The target is a GAF domain-containing protein from Enterobacteriaceae.

Target sequence: MVGRLLDARNFYIALVNGTGNGLDFVYSVDEHNASRAPRPFSRGLTEYVVRNRRPLLASRTQIDALLASGEVRESGARSHCWLGVPLLRDDEVVGAIVVQSYSENSTFSVHDQRLLTFVAQNIGTGLARQRDQQRLRSAHAELEKRV

Starting binder: SEEEEEEEEEEILKEVLKKINEFIEAGDKEALEKFVKKQISKHPRLMRFLMILLYIALKILDNQ

Every structure and binding change here is a computer's prediction, not an experimental observation.

## Trial 1: E2Y

What is your call on E2Y in the binder: keep, cut, or indifferent?

Prediction: Indifferent; binding is flat. Neither glutamate nor tyrosine makes lasting contact with the target from this spot at the start of helix 1. The starting design remains the current lead.

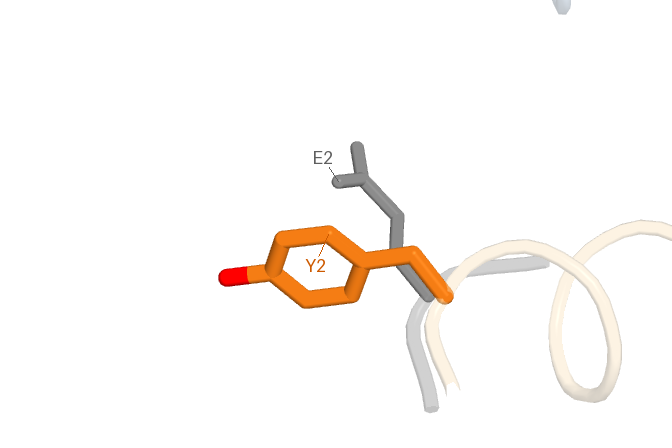
E2Y, with the old side chain gray and the new one orange; target residues, blue in close-ups, are too distant to appear. These views use one predicted model apiece and draw its polar contacts as dashes; the text follows the consensus of the predictions, so the two can differ.

## Trial 2: I56V

Would I56V hurt the binder's grip on the target?

Prediction: No, it would improve it. In helix 3, isoleucine rests against the target's I13, Y27, I123 and L127. Valine keeps only I123 and L127, while binder R48 gains contact with target A8. The smaller side chain may let the helix settle more comfortably into this hydrophobic patch. The swap is kept.

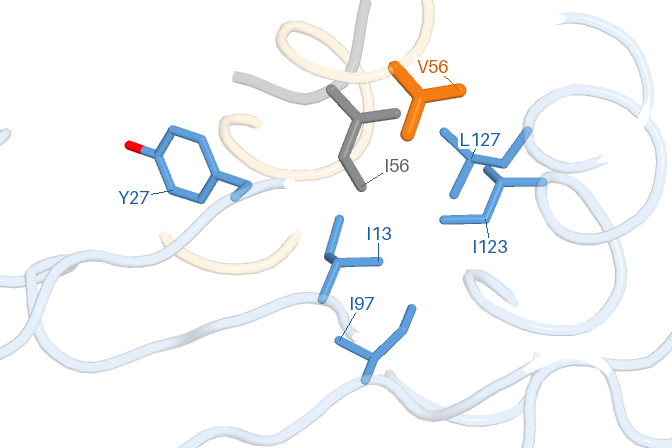
I56V among target I13, Y27, I97, I123 and L127.

## Trial 3: Y55H

True or false: compared with the current lead, Y55H changes binding very little.

Prediction: True. Tyrosine, on helix 3, leans on target Y27. Histidine touches both F11 and Y27 and hydrogen-bonds to the latter, while binder I60 reaches target G126. The additions bring no net benefit, so tyrosine stays.

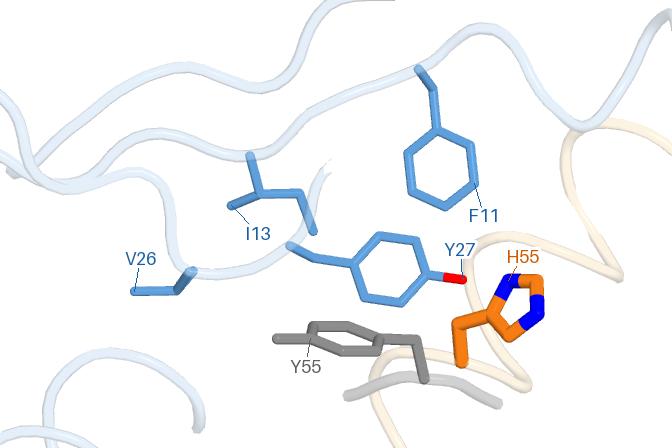
Y55H beside target F11, I13, V26 and Y27.

## Trial 4: M47N

How would M47N change the binder's engagement with the target?

Prediction: It leaves engagement essentially unchanged. Methionine, on helix 3, lies against target L5, whereas the shorter, polar asparagine only grazes L5 and L6. That hydrophobic contact seems to contribute little. Methionine stays.

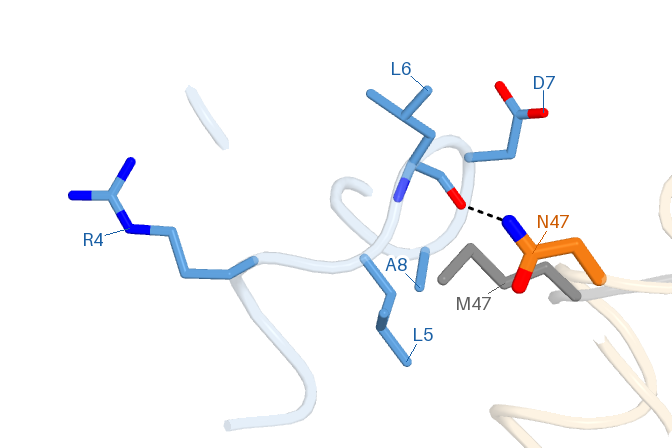
M47N near target R4 through A8.

## Trial 5: E6A

Does the E6A variant bind less well than the current lead?

Prediction: No, about as well. The helix 1 glutamate touches target H111 and forms a salt bridge with R114. Alanine touches both but cannot pair charges, suggesting that the bridge is dispensable. The swap is not adopted.

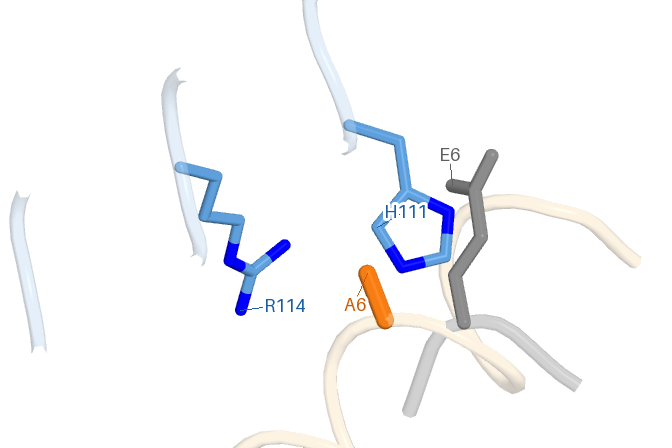
E6A beside target H111 and R114.

## Trial 6: E9D and F49Y

Keep, cut, or indifferent: where do you put E9D together with F49Y?

Prediction: Keep; binding improves. On helix 1, aspartate preserves the glutamate's hydrogen bond to target H111 and also nestles against it. On helix 3, tyrosine retains phenylalanine's contacts with target D112, L115 and L116, reaches V119, and hydrogen-bonds to D112. Binder E10 loses its salt bridge to target R114. This trial alone cannot divide the credit, and both swaps carry forward.

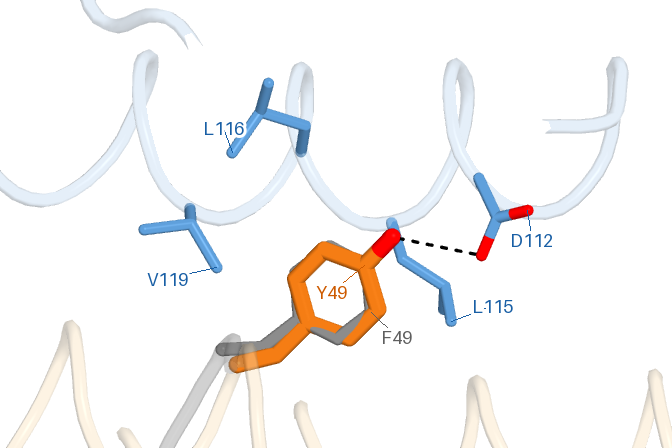
F49Y with target D112, L115, L116 and V119.

## Trial 7: E5Q

Would E5Q loosen the binder's hold?

Prediction: No, binding should hold steady. This helix 1 position has no persistent target contact with either residue, so removing its charge probably matters little. The current lead stands.

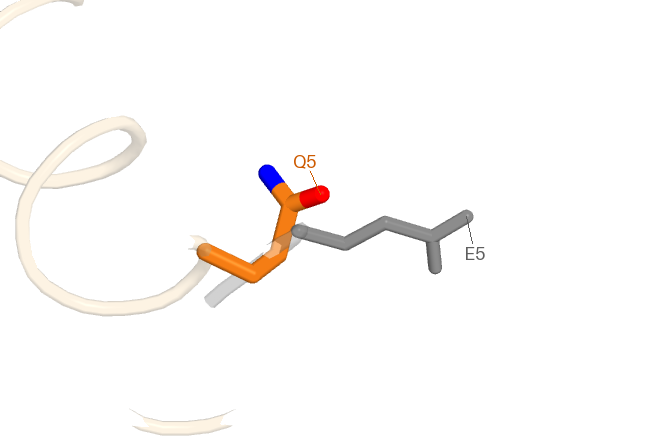
E5Q, with no target residue near enough to draw.

## Trial 8: Y55K and K59R

True or false: Y55K plus K59R makes little difference to binding.

Prediction: True. On helix 3, the new lysine touches target F11 and Y27, as tyrosine does. At 59, lysine merely brushes target V26 and Q130, while arginine sits against both and hydrogen-bonds to Q130 and the V26 backbone. The salt bridge from binder E10 to target R114 also returns. The swaps could offset each other, or each could be neutral; neither is kept.

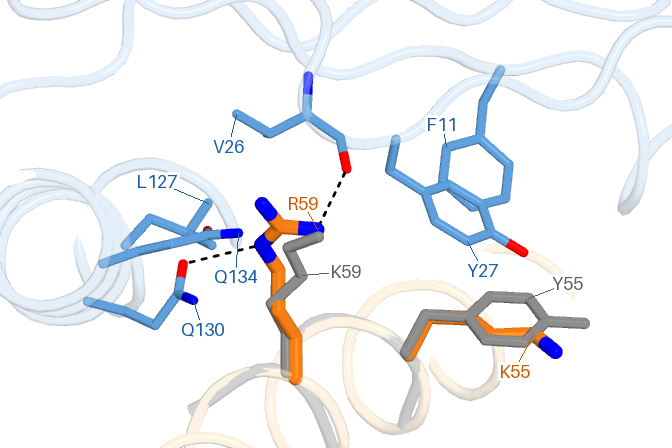
Y55K and K59R with target F11, V26, Y27, L127, Q130 and Q134.

## Trial 9: N63D

What would N63D do to engagement with the target?

Prediction: It leaves it about the same. Near the end of helix 3, asparagine touches target Q130 and hydrogen-bonds to Q133 and R137. Aspartate trades those side-chain bonds for a salt bridge with R137, keeping the Q130 contact and a backbone bond to R137. The exchange looks even, and asparagine stays.

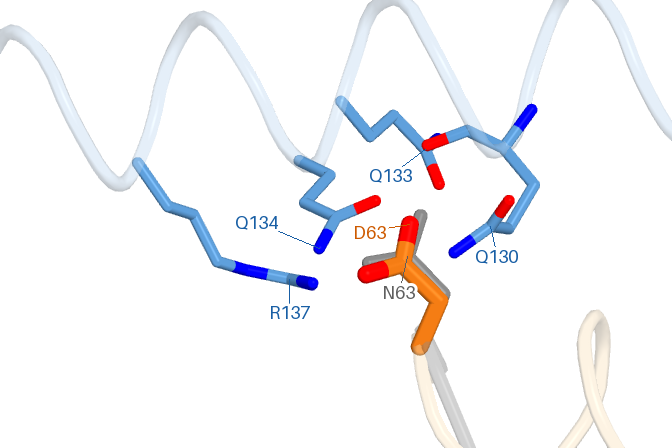
N63D beside target Q130, Q133, Q134 and R137.

## Trial 10: E10K and L13K

Does a binder with E10K and L13K bind less well than the current lead?

Prediction: Yes, less well. On helix 1, E10 skims target H111, R114 and L115, while K10 finds no stable partner. Binder L13 rests on target L115 and F118; K13 keeps only F118, and the binder docks differently. Positive charge near R114 or on a hydrophobic surface could be responsible, but the effects cannot be separated. Both swaps are dropped.

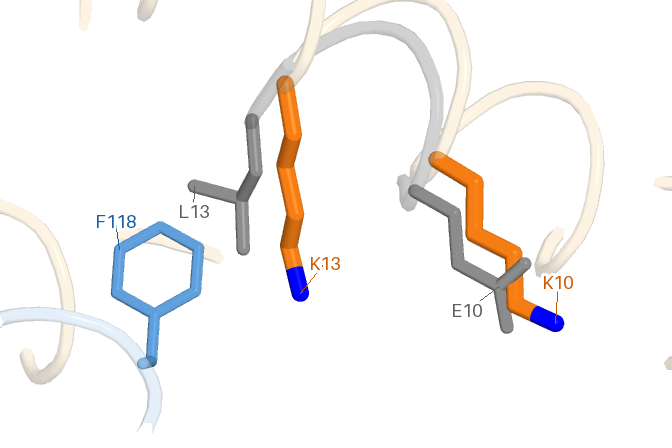
L13K and E10K with target F118, the old binder overlaid on the new pose.

## Trial 11: E6K

Your call on E6K: keep, cut, or indifferent?

Prediction: Indifferent; binding is flat. Glutamate and lysine both touch target H111. With alanine tolerated too, charge seems unimportant at this position. Glutamate stays.

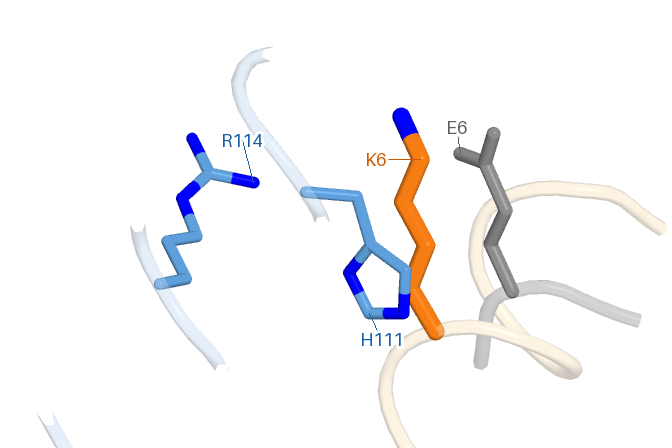
E6K beside target H111 and R114.

## Trial 12: Y55F

Would Y55F hurt the binder's grip?

Prediction: No, it would strengthen it. Tyrosine contacts target F11 and Y27, whereas phenylalanine contacts I13 and Y27, and binder I52 now reaches target V119. Without the hydroxyl, the ring may fit this largely nonpolar strand surface better. The variant becomes the current lead.

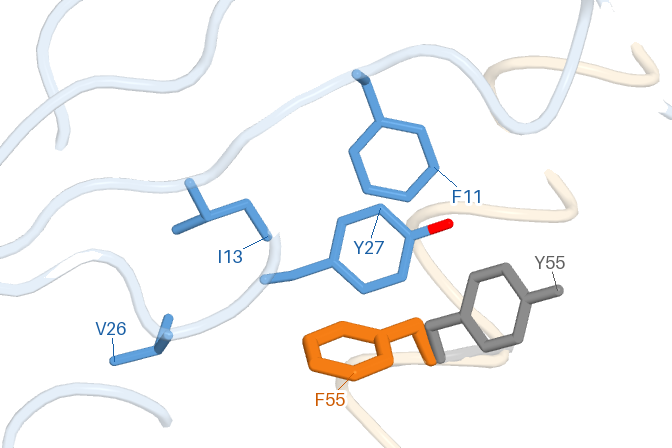
Y55F beside target F11, I13, V26 and Y27.

## Trial 13: D9Y

True or false: D9Y leaves binding much as it is in the current lead.

Prediction: False; binding deteriorates sharply. Aspartate hydrogen-bonds to target H111 and fits against H111 and L115; tyrosine hardly reaches either. Binder E6 picks up a hydrogen bond to H111, but binder L13 loses target L115, and M47 and R48 lose target A8. The bulky ring may unseat both helices. Aspartate stays.

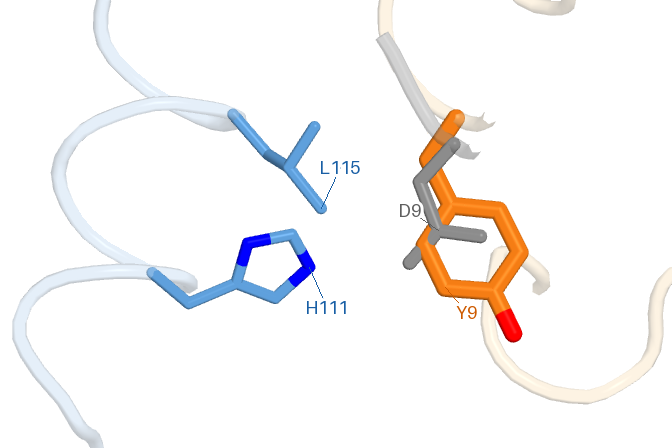
D9Y beside target H111 and L115.

## Trial 14: E2Y

How would E2Y change engagement when made on the current lead?

Prediction: It again makes no real difference. Neither side chain holds a contact with the target, despite the changes elsewhere in the binder. The swap is set aside.

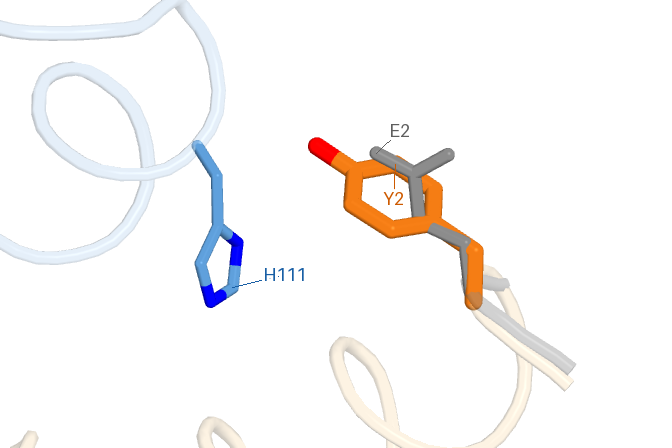
E2Y with target H111.

## Trial 15: Y49F

Does the Y49F variant bind less well than the current lead?

Prediction: Yes, less well. Phenylalanine still touches target D112, L115 and L116 but gives up V119 and the hydrogen bond to D112. Binder M47 also loses target A8, I52 loses V119, and N63 loses a hydrogen bond to R137. Because D9 is unchanged, this isolates the value of the tyrosine hydroxyl, which probably anchors helix 3 through D112. Tyrosine stays.

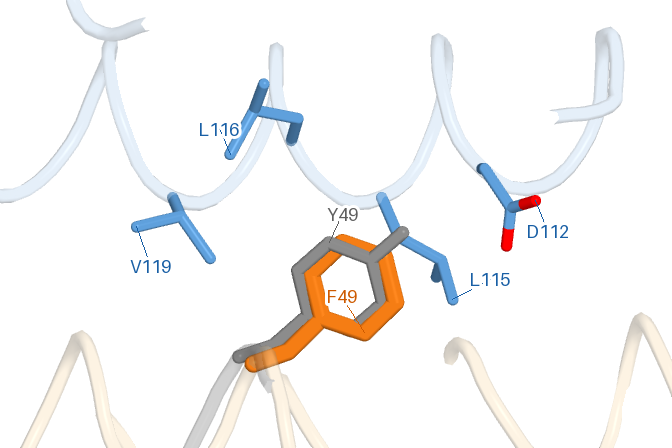
Y49F with target D112, L115, L116 and V119.

## Trial 16: F55H

Is F55H a keep, a cut, or a matter of indifference?

Prediction: Cut; binding worsens. Histidine touches and hydrogen-bonds to target Y27 but loses phenylalanine's contact with I13. Binder R48 gains a salt bridge to target D112 and K59 reaches V26, while M47 loses target A8 and I52 loses I97 and V119. Histidine matches tyrosine earlier and trails phenylalanine here, suggesting that a fully nonpolar ring is worth more than the hydrogen bond.

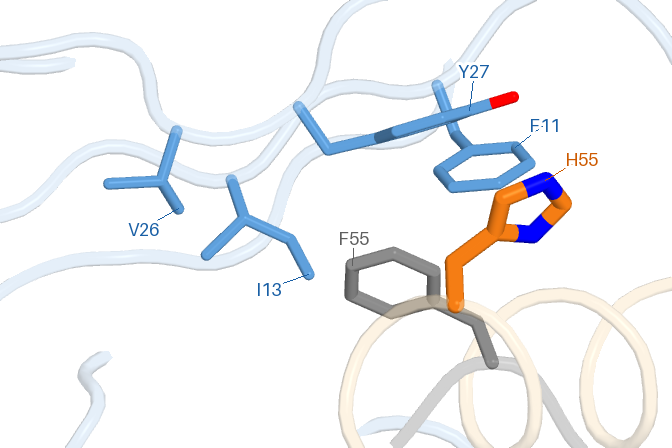
F55H beside target F11, I13, V26 and Y27.

## Trial 17: V56L

Would V56L hurt the binder's hold on the target?

Prediction: Yes, it would weaken binding. Leucine adds target I13 to valine's contact with I123, and binder R48 forms a salt bridge with target D112. However, binder Y49 and I52 both lose target V119, and M47 loses A8. Like isoleucine, leucine may be too large for the helix to seat well. Valine stays.

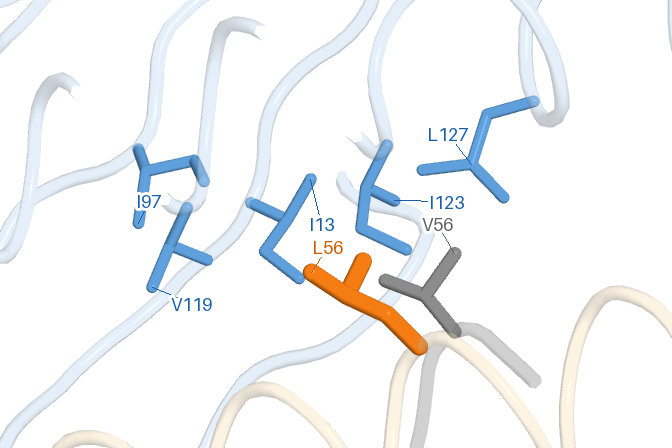
V56L among target I13, I97, V119, I123 and L127.

## What this target wants

The best design carries E9D, F49Y, Y55F and I56V. It is predicted to bind far better than the starting binder, with a confidently modelled interface.

Final binder: SEEEEEEEDEEILKEVLKKINEFIEAGDKEALEKFVKKQISKHPRLMRYLMILLFVALKILDNQ

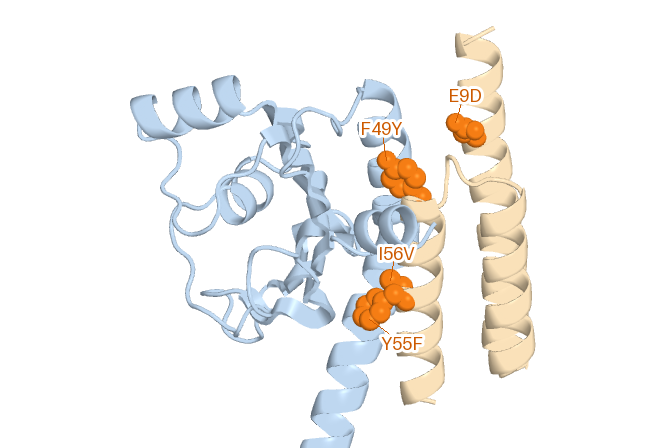
The final complex, with the target pale blue, the binder pale orange and the changed side chains as orange spheres.

On binder helix 3, the predictions favor tyrosine at 49, bonding to target D112 while its ring covers L115, L116 and V119. They favor phenylalanine at 55, against target I13 and Y27, and a compact valine at 56, against I123. Between these positions, binder I52 and L53 add hydrophobic contact with target V119, though neither is varied here.

On helix 1, they favor a small acidic residue at 9, bonded to target H111, although aspartate's advantage over glutamate is never isolated. They also favor retaining E10, near target R114, and L13, on target L115 and F118. Binder positions 2, 5, 6, 47 and 63 tolerate the swaps tried.

The predictions argue against a bulky ring at 9, paired lysines at 10 and 13, losing the hydroxyl at 49, a polar ring at 55, and leucine or isoleucine at 56. An extra hydrogen bond or salt bridge is no guarantee of better modelled binding; how well the whole helix fits appears to matter more.